Redesigning a minibinder against an actinomycete SGNH hydrolase

The target was an SGNH hydrolase-type esterase domain-containing protein from Actinomycetota. Its binding site combined helices and loops, with hydrophobic side chains lying among several arginines.

Target sequence: MTVSHPFTRYVAIGDSLSEGIGDPGPTGGHRGWADRFAEILAETQPGLTYGNLAVRGKTSAQIRADQLGPALALRPDLVTVTAGMNDVVRPRYDPEAVAANIEETFARLTASGARVATMTFPDLGKISPVARRVRPRILDLNARLRDLASRYEVALLDLFPLPFTADPRMWSDDRLHASPTGHARIAAGMAHTFALPGHATWSRPLPPTTRVPTLKALGADLRWTVDHVGPWAWRRLRGHTPGDGFTAKRPVPGPVRPQHVG

Starting binder, 82 residues: MSSSRSRRERIEEGARKYGREVVEKMREIAREYLRNGLYDDFDAFIAFMQFIEKNGIDPDEPDFWELFDLFADVFDEEKEKR

Nothing was tested at the bench, and all structures and binding effects described here came from computation. Each round changed the best design so far, called the baseline, and was compared with it.

At the start, the binder's third helix laid Phe42 against target Leu176, and Phe45 and Met49 against target Val130. From its fourth helix, Trp65 reached target Val134 and Arg137, while Phe68 covered target Val89, Arg90 and Pro91. Binder Asp41, Asp60 and Asp73 formed salt bridges with target Arg90, Arg132 and Arg92, respectively.

Round 1 combined Tyr33Lys and Asp69Asn, and predicted binding was reduced. Position 33, in the second helix, made no lasting target contact either way. In the fourth helix, Asp69 had touched target Pro91 and Arg92 and hydrogen-bonded to the Arg92 backbone, whereas Asn69 kept only Pro91. The binder shifted, and its Asp73 salt bridge also went. Losing this hold on Arg92 with too little in return may have mattered. The starting design remained the baseline.

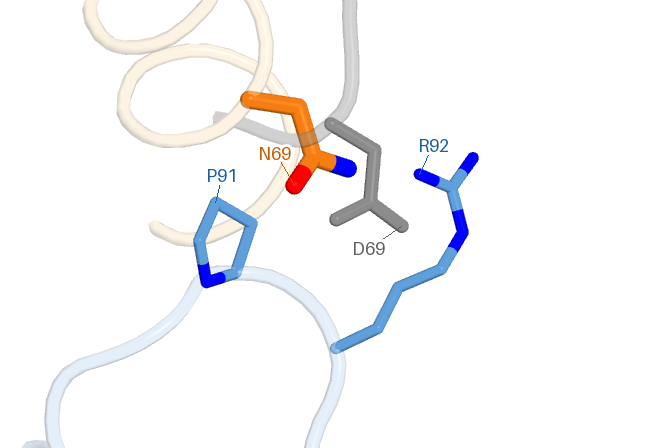
Asp69Asn beside target Pro91 and Arg92, with the old side chain in gray, the new one in orange and target residues in blue. Only one of the repeated predictions is pictured each time, with dashes for its possible hydrogen bonds; some don't hold up in repeat predictions, and the text doesn't count them.

Round 2 introduced Phe42Gln, Asp60Glu and Glu61Leu, which came out ahead in the prediction. Gln42 only grazed target Leu176, where the phenylalanine had packed. In the loop before the fourth helix, Glu60 preserved the salt bridge to target Arg132, and both it and Leu61 gained backbone hydrogen bonds to target Arg133. Binder Gln50 also met target Val226 as the pose moved. A better-seated loop plausibly helped, although no single change could be credited. All three entered the baseline.

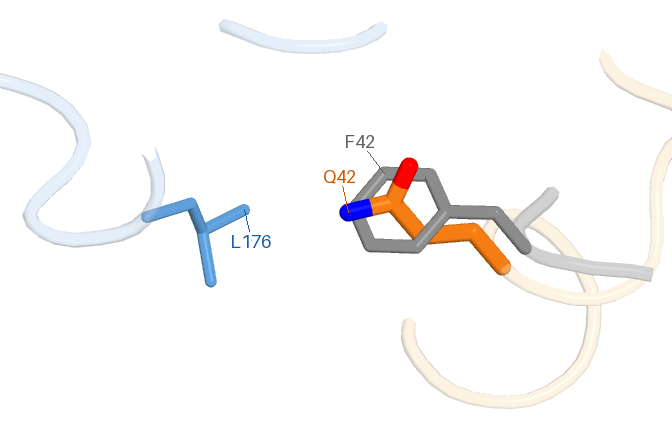
Phe42Gln next to target Leu176.

Round 3 tried Asp43Tyr with Asp69Ala, and the design was predicted to bind more tightly. Asp43, in the third helix, had lacked a steady partner, but Tyr43 packed against target His177. In the adjusted pose, binder Gln42 hydrogen-bonded to target Ser16 and His177 and touched Asn86, a polar setting suited to an amide. Ala69 kept target Pro91 and gave up Arg92, as Asn69 had, and Glu60 lost its backbone bond. The new contacts around His177 may have outweighed those losses. Both changes were carried forward.

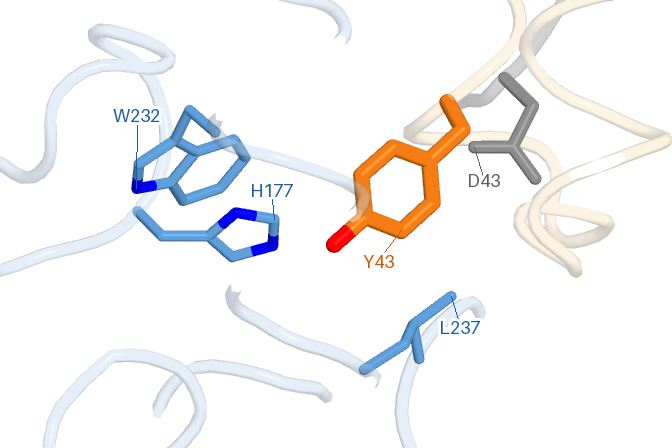
Asp43Tyr with target His177, Trp232 and Leu237.

In round 4, Leu61Met and Phe68Leu gave what was expected to be a weaker binder. Met61 retained the backbone bond to target Arg133. Leu68, however, reached only Pro91 of the three target residues that Phe68 had covered, and binder Trp65 slipped off Pro91 and onto Arg133. Leucine is hydrophobic too, but probably lacked the breadth of the ring. The baseline stood.

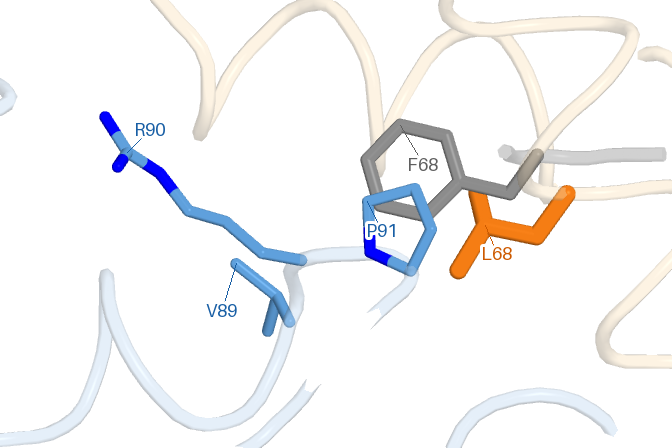
Phe68Leu against target Val89, Arg90 and Pro91.

Round 5 made the loop changes Pro59Asp and Leu61Glu, which came out behind in the prediction. Pro59 had rested on target Pro129 and Val130, while Asp59 kept only the backbone bond to Arg133. Glu61 lost its own bond to that arginine, and binder Gln42 lost its hydrogen bond to target Ser16 and its packing on Asn86 and His177. Adding acids near arginines might look attractive, but here it apparently disturbed a close, partly nonpolar fit. Neither was kept.

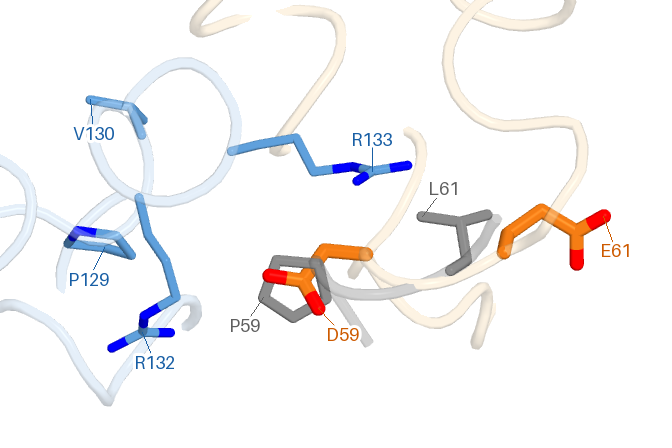
Pro59Asp and Leu61Glu near target Pro129, Val130, Arg132 and Arg133.

Round 6 paired Glu53Asp with Pro59Gly, and predicted binding fell sharply. Glu53, in the third helix, had packed on target Val130 and formed a salt bridge with Arg175. In the shifted pose, the shorter Asp53 met target Leu222 and Arg223 instead. Gly59 held its backbone bond but lost the proline's packing, and binder Gln42 lost its bonds to target Ser16 and His177. Shorter reach and a floppier loop may both have contributed, and the pair was dropped.

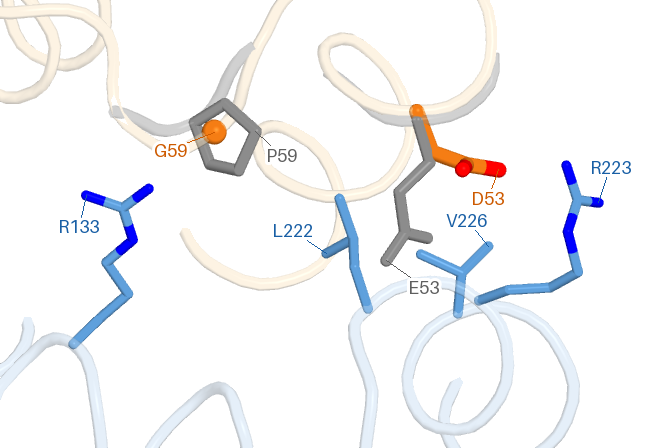
Glu53Asp and Pro59Gly, with the old binder laid onto the new pose, near target Arg133, Leu222, Arg223 and Val226.

Round 7 brought Arg20Glu, Glu53Ser and Trp65Phe, a set predicted to be strongly damaging. Position 20, in the second helix, stayed clear of the target. Ser53 traded target Val130 and Arg175 for Val226 and a hydrogen bond to Asp227. Phe65 kept target Val134 and Arg137 and added Arg133, but left Pro91, suggesting that a single ring could not span what tryptophan had. The baseline was retained.

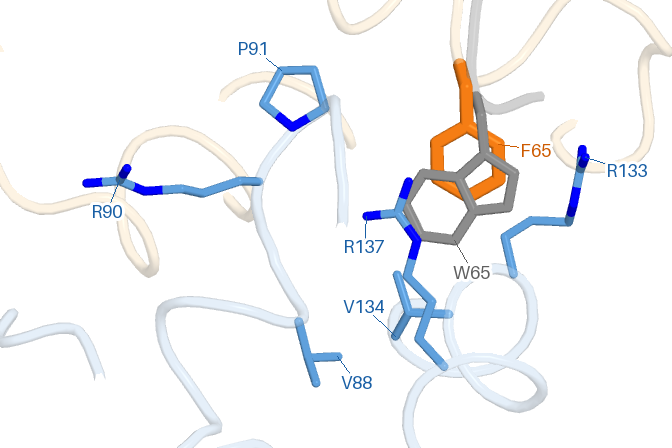
Trp65Phe among target Val88, Arg90, Pro91, Arg133, Val134 and Arg137.

With Tyr33Val, Met49Phe and Lys54Pro in round 8, the design was expected to be a far weaker binder. No reliable pose emerged, so new contacts could not be read. Of the original residues, only Met49 had steadily touched the target, at Val130 and Ala131. A rigid ring might have crowded that spot, or proline might have disrupted the third helix. The set was discarded.

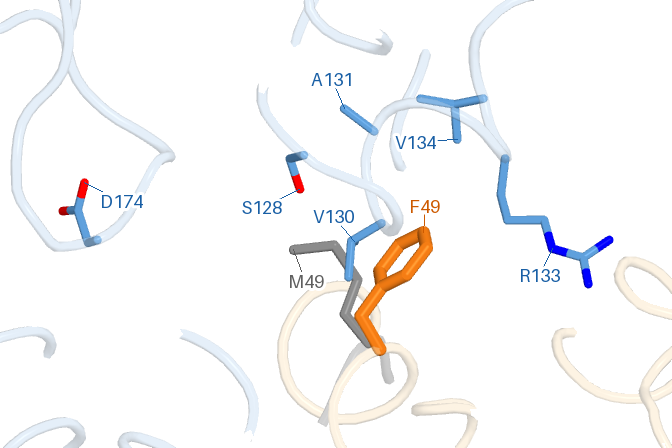
Met49Phe with target Ser128, Val130, Ala131, Arg133, Val134 and Asp174.

Round 9 tested Asn36Val and Pro59Ile, and predicted binding declined. Position 36, in the second helix, barely reached the target with either side chain. Ile59 kept target Val130 and the Arg133 backbone bond but exchanged Pro129 for Arg132, while binder Gln42 lost target Ser16 and Asn86. Hydrophobicity alone seemed not to replace proline's shape, and the baseline stayed.

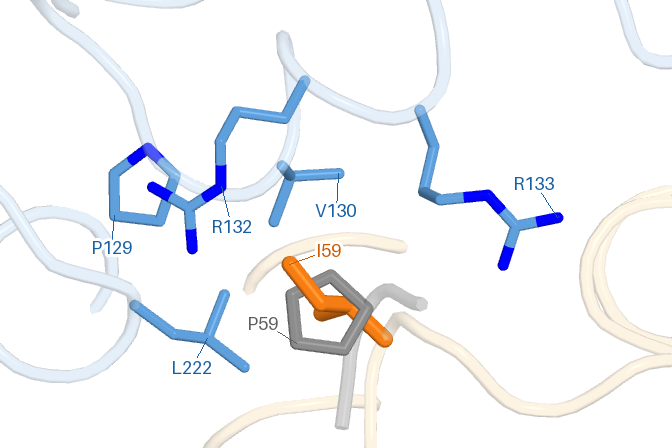
Pro59Ile near target Pro129, Val130, Arg132, Arg133 and Leu222.

Round 10 combined Lys54Glu, Glu60Met and Trp65Tyr, which came out far behind in the prediction. Position 54 still had no steady partner. Glu60 had only brushed target Arg132 and Arg133 in this baseline, whereas Met60 packed on Arg133 and bonded to it through the backbone. Tyr65 hydrogen-bonded to the Arg133 backbone and kept Arg137, but lost target Pro91 and Val134, and binder Ala69 also left Pro91. The new bonds apparently could not repay the lost packing. None of the changes was adopted.

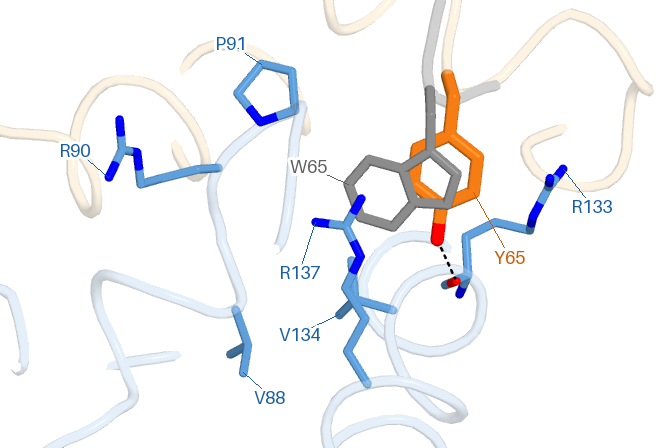
Trp65Tyr among target Val88, Arg90, Pro91, Arg133, Val134 and Arg137.

In round 11, Glu60Tyr and Phe68Glu were predicted to weaken binding greatly. The complex could not be placed with confidence. Glu60 had been at the margin, while Phe68 had covered target Val89, Arg90 and Pro91, so putting a charge on that largely nonpolar surface was the likelier cause. The baseline was unchanged.

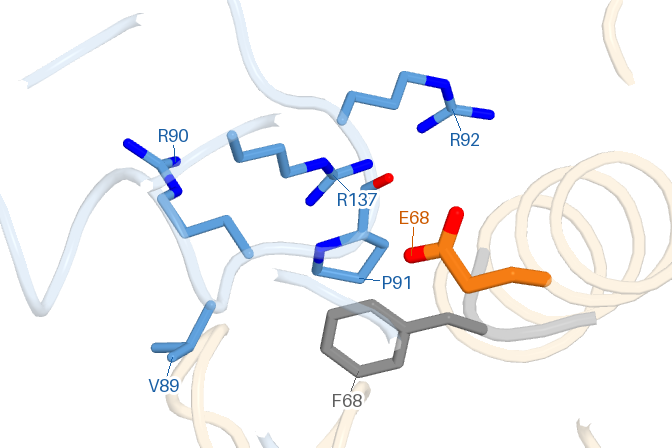
Phe68Glu with target Val89, Arg90, Pro91, Arg92 and Arg137.

Round 12 introduced Lys54Phe, Phe64His and Phe68Tyr, and the design was predicted to bind much more weakly. Again there was no dependable pose. Lys54 had made no steady contact, but Phe64, in the fourth helix, had lain against target Val130 and Arg133. Making both it and Phe68 more polar may have spoiled their packing, though the effects could not be separated. These changes were set aside.

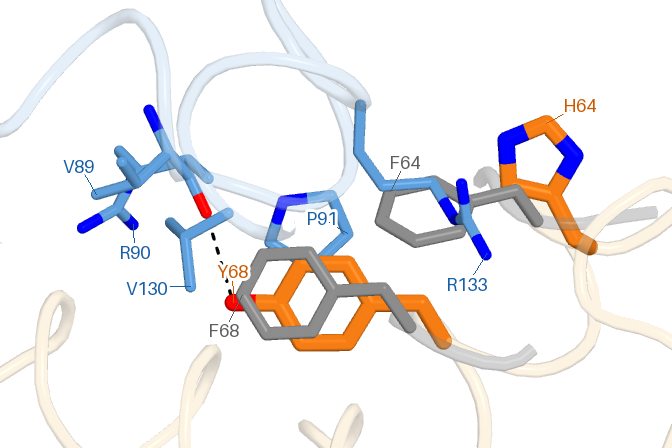
Phe68Tyr and Phe64His with target Val89, Arg90, Pro91, Val130 and Arg133.

Round 13 made Ile46Val, Pro59Ala and Ala69Tyr, and predicted binding was greatly reduced. Each kept its target partners: Asp174 and Leu176 for position 46, Pro129, Val130 and Arg133 for 59, and Pro91 for 69. Binder Gln42 stopped packing on target His177 and Trp65 left Pro91, but the contacts did not explain so large a drop. The baseline held.

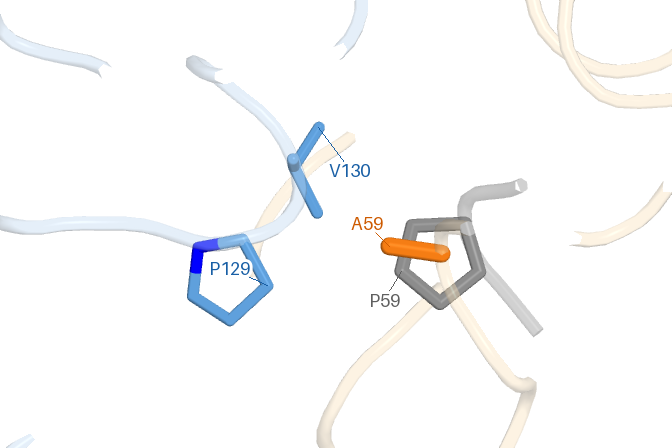
Pro59Ala beside target Pro129 and Val130.

Round 14 joined Asp41Pro with Gly56Asn, and predicted binding was improved. Asp41 had formed a salt bridge with target Arg90. In a shifted pose, Pro41 instead packed against target Gly57, Asn86 and Arg90. Proline often suits the start of a helix, and here it may have steadied the third helix while adding a snug contact. Loop position 56 made no steady contact before or after, though an indirect effect remained possible. Both changes were kept.

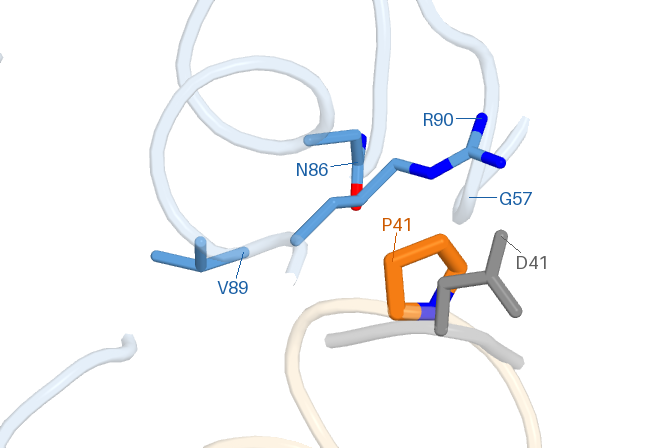
Asp41Pro, with the old binder laid onto the new pose, near target Gly57, Asn86, Val89 and Arg90.

This design was the best overall, carrying Asp41Pro, Phe42Gln, Asp43Tyr, Gly56Asn, Asp60Glu, Glu61Leu and Asp69Ala. It was predicted to bind far more tightly than the start, with a confidently modelled interface.

Final sequence: MSSSRSRRERIEEGARKYGREVVEKMREIAREYLRNGLYDPQYAFIAFMQFIEKNNIDPELPDFWELFALFADVFDEEKEKR

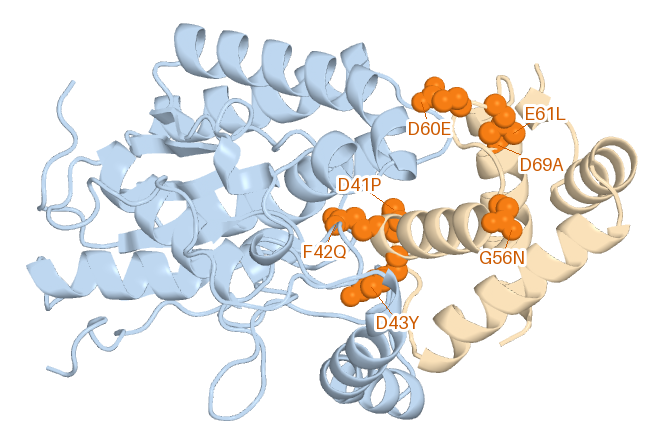
The whole final complex, with the target in pale blue, the binder in pale orange and side chains that differ from the start as orange spheres.

For this target, the predictions favored a hydrophobic core with precisely placed polar contacts, although grouped changes left each individual preference an inference. Binder Phe45, Met49 and Phe64 covered the target surface from Val130 to Val134, while the broad rings of Trp65 and Phe68 and a small Ala69 gathered around Pro91. Nearby, the favored arrangement was Pro41 against target Gly57, a Gln42 amide bonding to Ser16, Asn86 and His177, an aromatic Tyr43 on His177, and Ile46 on Leu176. Long acidic side chains at binder positions 53 and 60 reached target Arg175 and Arg132, and Pro59 and Leu61 held the loop backbone against Arg133. The predictions argued against replacing Pro59, shortening Glu53, shrinking Trp65 or Phe68, making the core phenylalanines more polar, putting proline within the third helix, or adding acids merely because arginines lay nearby.